Side-chain edits in a minibinder against a DUF7253 domain-containing protein

The starting design was a 67-residue minibinder that laid its second and third helices against a DUF7253 domain-containing protein. All structures and changes in binding described here came from computer prediction, with no laboratory measurement.

Target: MARFYGIVGFGNTVEVRPGVMEDVIVEKPYYGDVLRPARSFEQGEKVISDVTASNRISVVADDYANENVFAIRFVEWKGVLWSVSNVEEQRPRLIFRLGEVYNGPRAPAPDSGDE

Starting design: QRREKRELLRLAREVMRLYPGSPYADRAAFIYRIVARALRRGSRLSRRAIRKGRRYLRMLIRPKRNQ

In silico complex, binder last:
């Protein structure tokens, strides 16, 4: 089990003007572990002949991650941003299942950390 | 919390029905998968996460026409 340290991206929808919504990306670093690649299936999904290896990453969650679990957009791993296809809570951890390469928006400015 | 999770599943499916093939449907599907897994495993989700998810999905279902 390899050590993990990387950025997790959260997309929050905010109303910037009455009736106008925008997604704002917040990026935060998390520590955890890279779990064995998931070549099997999630419960209730069985894909035998077209199994694609996917990695799972366990992070030590803080309050922000737990409160914004539905906002998670990507996890940085090996210099690549990966979309997250599923999340499981196993306190004090969140387990991310990585999906395709993420090509969506990033936080604006380097580490400005919206306030 | 089980009733709140089931409400999230219903709202997410409605968004997927209203906006098929859209980024809104993709986000709703993501919420659906997380909540469905939590129900199957009997695990808890943050109350604030549930509230934020419900607010997001309701925003998409109830267009803001206003006055």
């Amino acid at each position: 089990m390899a050590r993990f340290y990387g950025i997790v991206g959260f997309g929050n929808t905010v109303e910037v003007r009455p009736g106008v919504m925008e997604d704002v990306i917040v990026e935060k670093p998390y520590y955890g572990d890279v779990l064995r690649p998931a070549r099997s299936f999630e419960q209730g999904e069985k894909v035998i002949s077209d199994v694609t290896a996917s990695n799972r990453i366990s992070v030590v969650a803080d309050d922000y991650a737990n409160e914004n679990v539905f906002a998670i957009r990507f996890v940085e791993w090996k210099g690549v941003l990966w979309s997250v296809s599923n999340v499981e809570e196993q306190r004090p951890r969140l387990i991310f299942r990585l999906g395709e390469v993420y090509n969506g928006p990033r936080a604006p400015a380097p580490d400005s950390g919206d306030e | 919390q089980r009733r709140e999770k089931r409400e999230l599943l219903r709202l997410a499916r409605e968004v997927m029905r209203l906006y098929p093939g859209s980024p809104y449907a993709d986000r709703a599907a993501f919420i659906y998968r997380i909540v469905a897994r939590a129900l199957r495993r009997g695990s808890r989700l943050s109350r604030r996460a549930i509230r934020k998810g419900r607010r997001y999905l309701r925003m998409l279902i109830r267009p803001k026409r206003n006055q």

The binder's Leu8, Phe30, Ile31, Ile34, Val35 and Leu45 gathered around the target's Phe70. Around this hydrophobic center, binder arginines paired with target Glu67 and Glu88, while the third helix reached target Thr13 and Met21. Each variant was compared with the incumbent, the best design so far.

The first variant had tyrosine in place of the binder's Gly53, which grazed target Phe70. It ranked far worse, and no reliable binding pose emerged. Glycine has no side chain, so the ring probably demanded space that was unavailable beside Phe70.

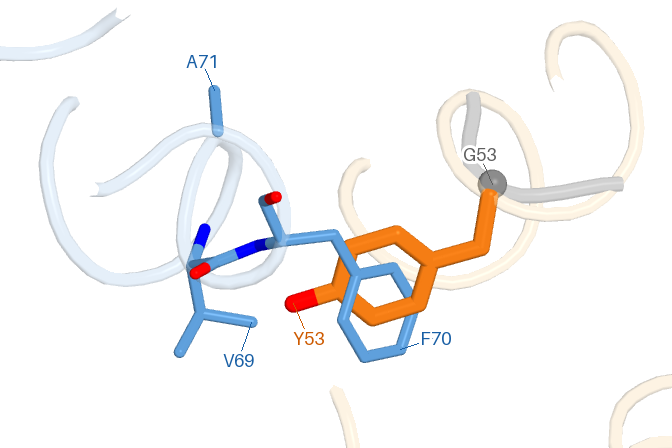
Tyrosine in place of Gly53, overlaid on the earlier pose near target Val69, Phe70 and Ala71, with the old residue gray, the new one orange and the target blue. Only one of the repeated predictions is pictured each time, with dashes for its possible hydrogen bonds; the discussion ignores those that don't recur across predictions.

Next came alanine in place of Ser46, a binder loop residue resting against target Asn66. The variant scored level with the incumbent, which stayed. Alanine kept the contact, suggesting that the serine hydroxyl contributed little.

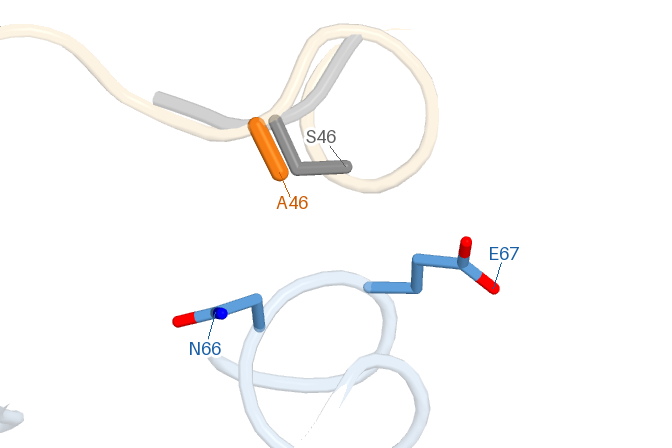
Alanine in place of Ser46, with target Asn66 and Glu67.

Three binder edits then came together: glutamine in place of Phe30, valine in place of Ile34 and phenylalanine in place of Arg48. Phe30 had covered target Phe70, Ile72 and the strand from Val84 to Val87; Ile34 had touched Phe70 and Val87; Arg48 had formed a salt bridge with Glu67. This was a far poorer predicted binder, with no dependable pose. Reduced hydrophobic packing and the lost charge pair were both plausible causes, but could not be separated.

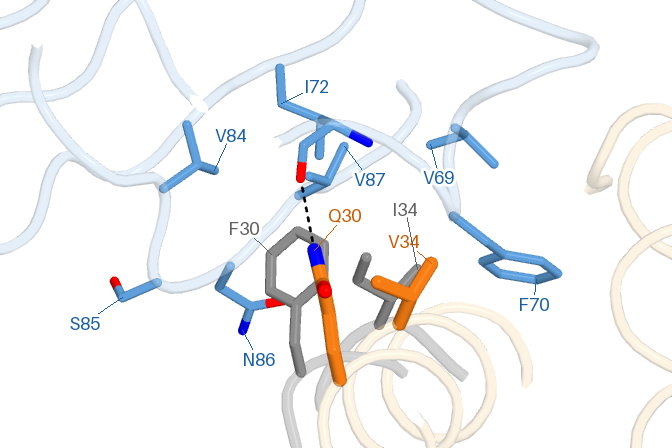
Glutamine in place of Phe30 and valine in place of Ile34, with target Phe70, Ile72 and Val84 to Val87.

Another variant put valine in place of the binder's Leu60, a third-helix residue without lasting target contact. It ranked better and became the incumbent. Valine also stayed clear of the target, although binder Arg27 exchanged a hydrogen bond to the backbone of target Ile72 for one to Gly11. The contacts offered no clear explanation for the gain.

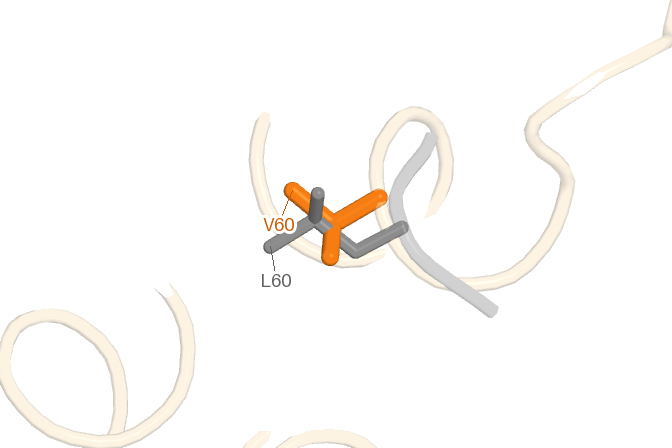
Valine in place of Leu60, with no target residue close enough to draw.

Threonine was tried in place of Ala38, on the binder's second helix and likewise off the interface. The ranking was essentially unchanged, and the edit was not kept. Threonine made no stable contact, and Arg27 lost its bond to target Gly11, so that bond seemed to matter little.

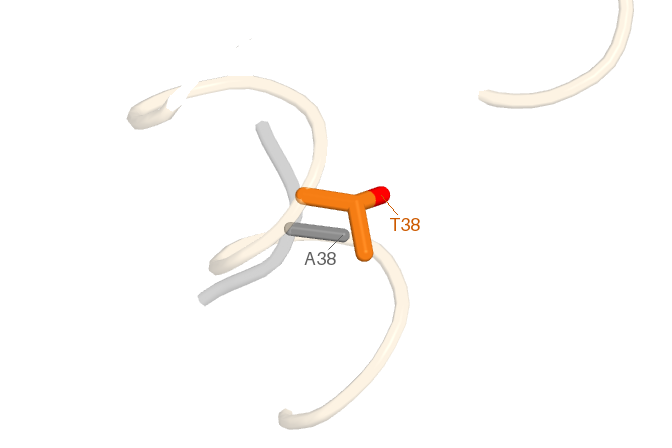
Threonine in place of Ala38, with no target residue within drawing range.

The next variant combined glycine in place of Ile31, asparagine in place of Arg37 and valine in place of Ala49. These binder residues had lain against target Phe70, Glu88 and Glu67, respectively. It scored far below the incumbent. Gly31 now only brushed Phe70, and Asn37 only brushed Val87 and Glu88. Val49 added contacts with Val69 and Phe70, while binder Ser46 left target Asn66. Glycine both removes packing surface and destabilizes helices, making it a reasonable but unproven suspect.

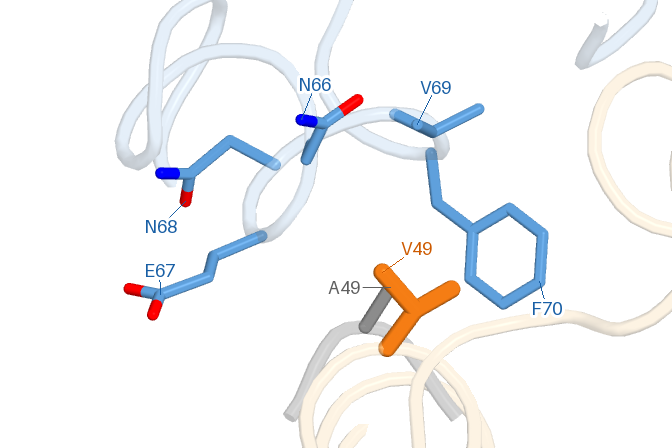
Valine in place of Ala49, with target Asn66 through Phe70.

Asparagine in place of Val35 was tested with tyrosine in place of Arg41 and alanine in place of the binder's own Asn66. Val35 had touched target Phe70, Arg41 had paired with target Glu88, and the binder's Asn66 had no regular contact. The variant was predicted to bind more weakly. Asn35 still met Phe70, but neither Tyr41 nor Ala66 engaged the target. A polar amide against the ring, the missing salt bridge, or both may have been responsible.

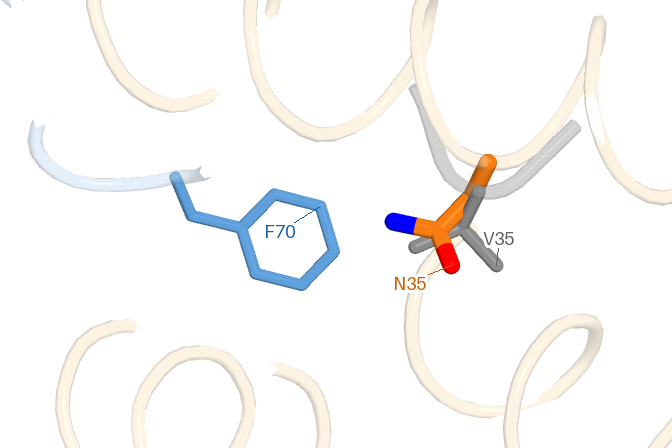
Asparagine in place of Val35, with target Phe70.

Threonine then went in place of the binder's Arg27, which hydrogen-bonded to the backbone of target Gly11 and Phe70 and lay against Arg73 despite their like charges. The variant ranked worse. Thr27 made only glancing contact with Arg73. Arginine's long reach to the backbone was apparently worth more than any relief from repulsion.

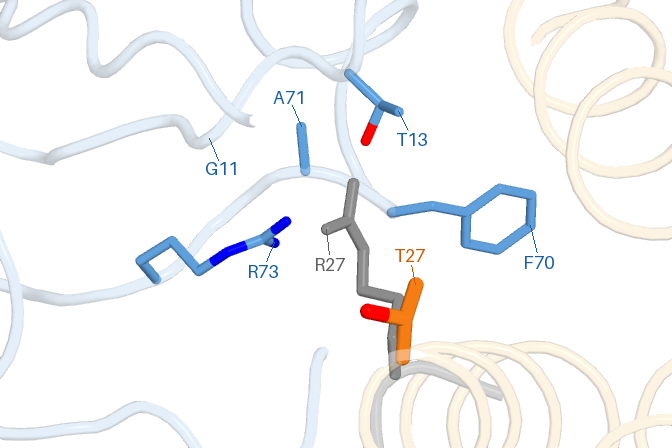
Threonine in place of Arg27, with target Gly11, Thr13, Phe70, Ala71 and Arg73.

The following edit was glycine in place of the binder's Arg37, which leaned on target Glu88. The result was a better predicted binder and the new incumbent. Gly37 made no lasting contact, but binder Arg41 now packed against Glu88 and gained a salt bridge to Glu89, and Arg27 switched from target Gly11 back to Ile72. Removing a bulky, like-charged neighbor may have let Arg41 settle against the glutamates. Asparagine might have done likewise earlier, but its companion edits obscured any effect.

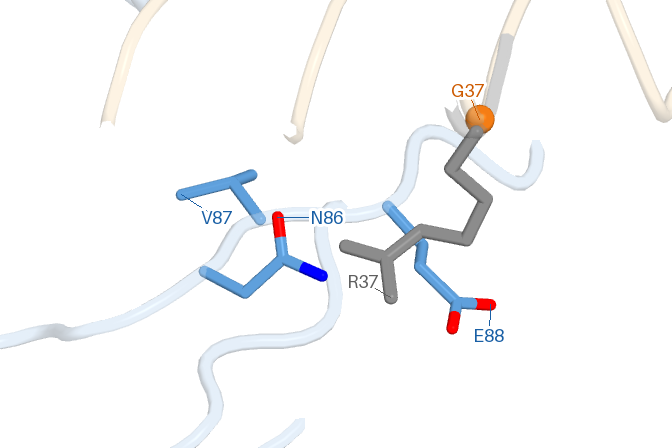
Glycine in place of Arg37, with target Asn86, Val87 and Glu88.

Aspartate was placed near the binder's C-terminus in place of Arg65, which had no persistent target contact. The variant ranked about the same and was set aside. Aspartate also stayed off the target, probably explaining why reversing the charge mattered so little.

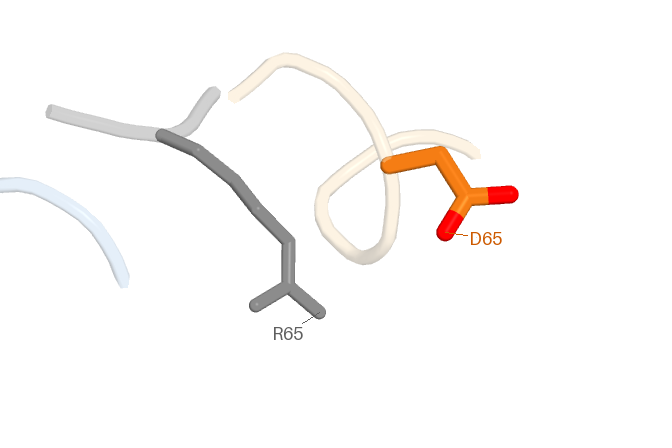
Aspartate in place of Arg65, with the old binder overlaid on the new pose and no target residue near enough to draw.

Another variant carried tyrosine in place of the binder's Ser46, the neighbor of target Asn66. It was predicted to bind far more weakly, and its placement on the target was uncertain. Since alanine had been tolerated, the likely problem was the ring's bulk.

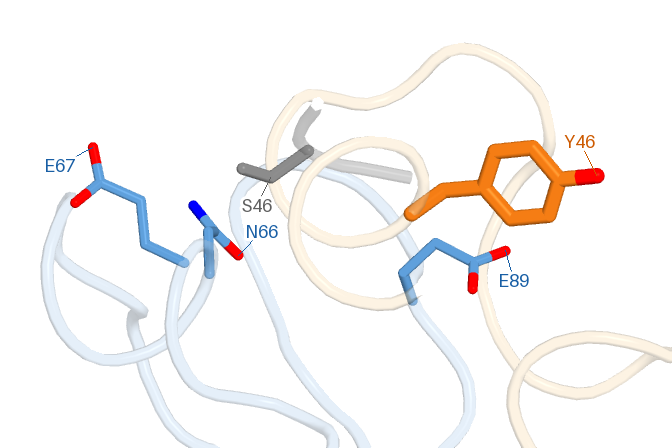
Tyrosine in place of Ser46, overlaid on the earlier pose near target Asn66, Glu67 and Glu89.

Threonine in place of Tyr19, phenylalanine in place of Tyr56 and valine in place of Pro63 were then combined. Of these binder residues, only Tyr56 had consistently touched the target, at Thr13. The variant scored above the incumbent, and all three edits were carried forward. Thr19 remained off the interface and Phe56 kept the Thr13 contact. Val63 reached target Gly19 and Met21, and binder Met59 gained contact with Glu15. More extensive packing along the third helix may have helped, though no edit could be credited alone.

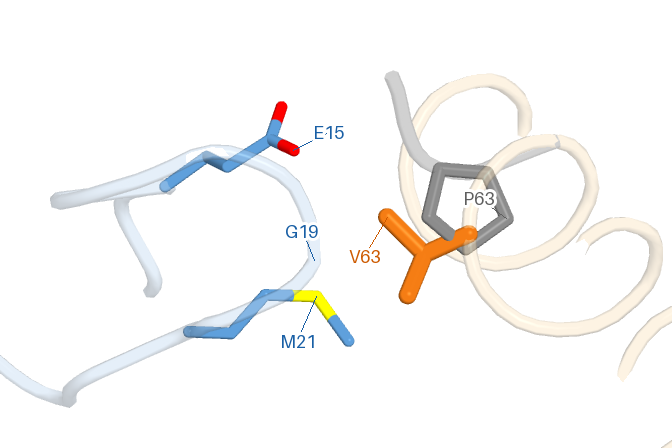
Valine in place of Pro63, with target Glu15, Gly19 and Met21.

Alanine was next put in place of the binder's Arg33, which hydrogen-bonded to the backbone of target Ser85. The variant scored on a par with the incumbent and was not adopted. Ala33 merely skimmed target Asn86. Unlike the bonds from Arg27, this one appeared dispensable.

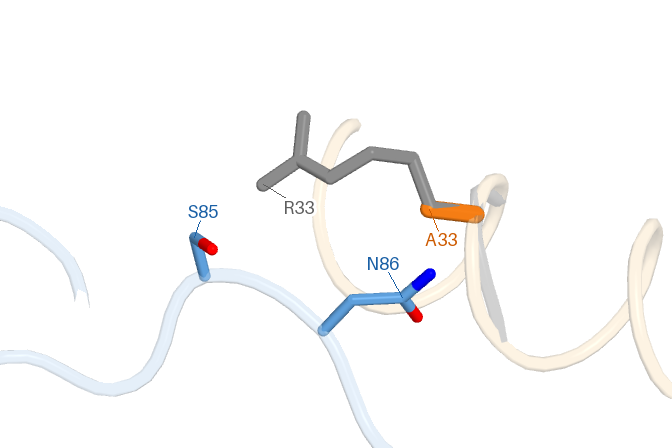
Alanine in place of Arg33, with target Ser85 and Asn86.

A further variant had tyrosine in place of Ile31, methionine in place of Ile34 and methionine in place of Val63. Both binder isoleucines had touched target Phe70, Ile34 also met Val87, and Val63 lay against Gly19 and Met21. It ranked far worse. Tyr31 and Met34 kept those contacts, with Met34 adding Val69, but Met63 lost Gly19. Binder Phe30 also left target Ile72, and Ser46 left Asn66. The larger side chains may have disturbed a close fit, with their individual shares unknown.

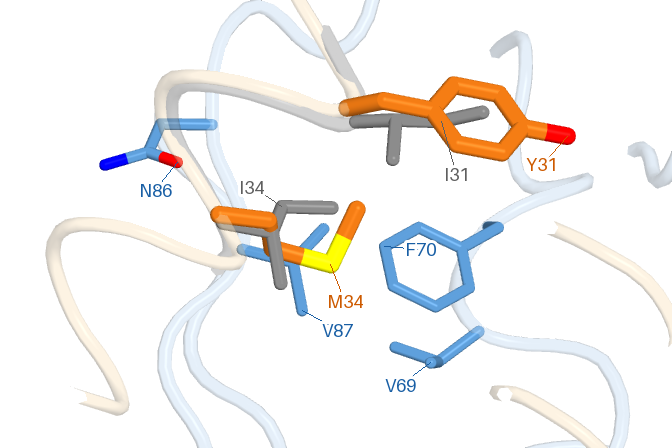
Methionine in place of Ile34 and tyrosine in place of Ile31, with target Val69, Phe70, Asn86 and Val87.

Valine was tried in place of the binder's Phe30, whose ring spanned target Phe70, Ile72 and Val84 to Val87. Predicted binding was about unchanged, and the incumbent stayed. Val30 touched only Ser85, while binder Leu45 and Ser46 lost target Glu89 and Asn66, respectively. The contacts did not explain this tolerance, but losing the ring alone now seemed an unlikely cause of the earlier setback involving glutamine.

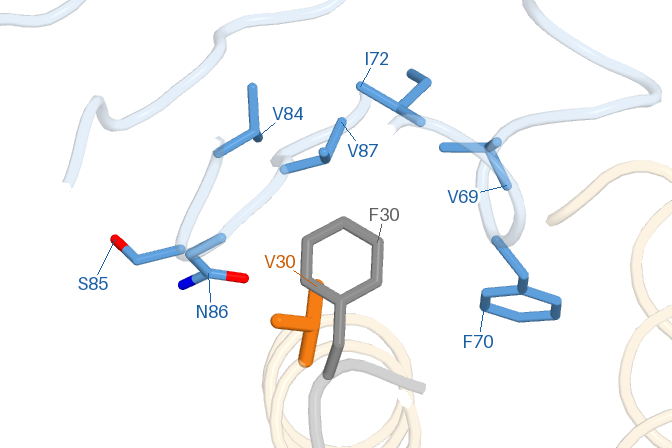
Valine in place of Phe30, with target Phe70, Ile72 and Val84 to Val87.

Tryptophan went in place of the binder's Ile50, a third-helix residue at the fringe of target Phe70. It ranked neither better nor worse and was not retained. Trp50 touched Phe70 just as lightly, suggesting that its bulk was accommodated outside the interface.

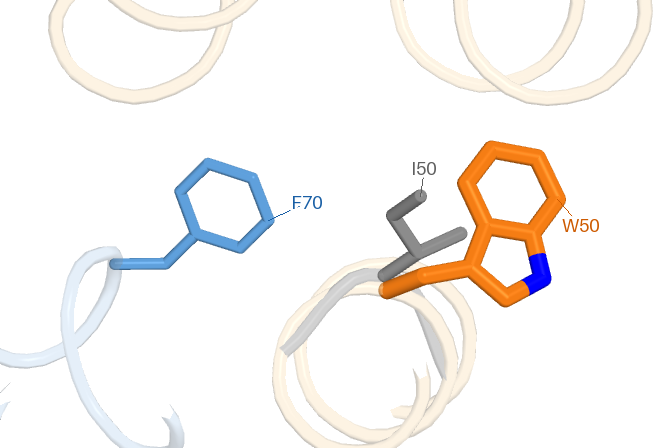
Tryptophan in place of Ile50, with target Phe70.

Valine was also tested in place of Ile50, at the same edge of target Phe70. This variant too scored level with the incumbent, which stood. The contact remained faint, so size here seemed unimportant.

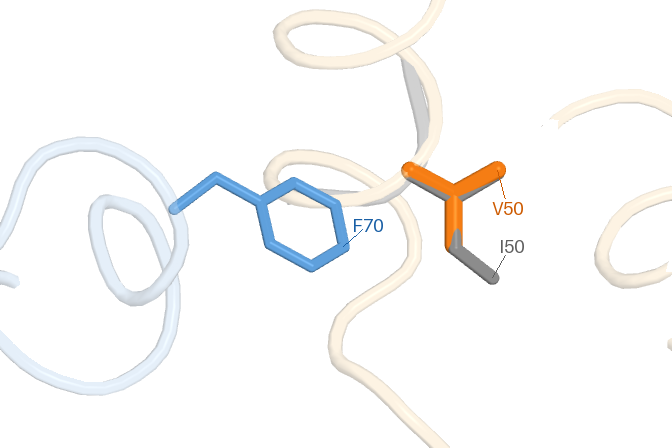
Valine in place of Ile50, with target Phe70.

The best design overall thus carried Thr19, Gly37, Phe56, Val60 and Val63. It ranked far better than the start, and its interface was predicted with confidence.

Final design: QRREKRELLRLAREVMRLTPGSPYADRAAFIYRIVAGALRRGSRLSRRAIRKGRRFLRMVIRVKRNQ

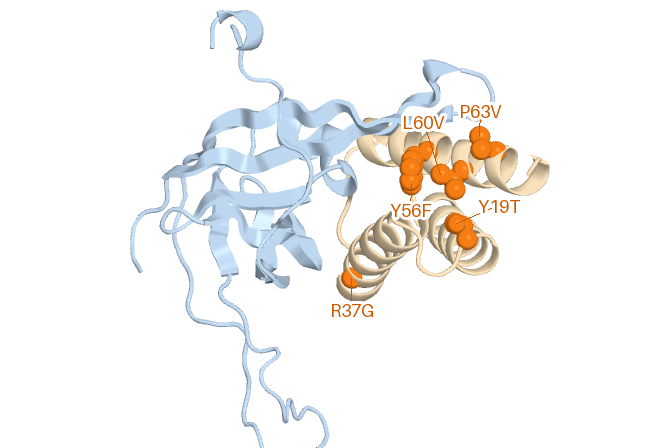
The final complex, with the target pale blue, the binder pale orange and side chains differing from the start as orange spheres.

The predictions favored a close-fitting hydrophobic cradle for target Phe70, including the binder's Ile31, Ile34 and Val35, although these were only edited in combinations. Around it they favored arginine at binder position 27 to reach the target backbone, and glycine over arginine at 37. The best design also paired Arg41 with target Glu88 and Glu89, and Arg48 with Glu67, and laid nonpolar Phe56, Met59 and Val63 along the target's Thr13 to Met21 region. Binder positions 30, 33, 38, 50 and 65 tolerated the single edits tried. The clearest things to avoid were bulky rings at binder positions 46 and 53, where the predictions favored small residues, and combinations that reshaped the cradle around Phe70.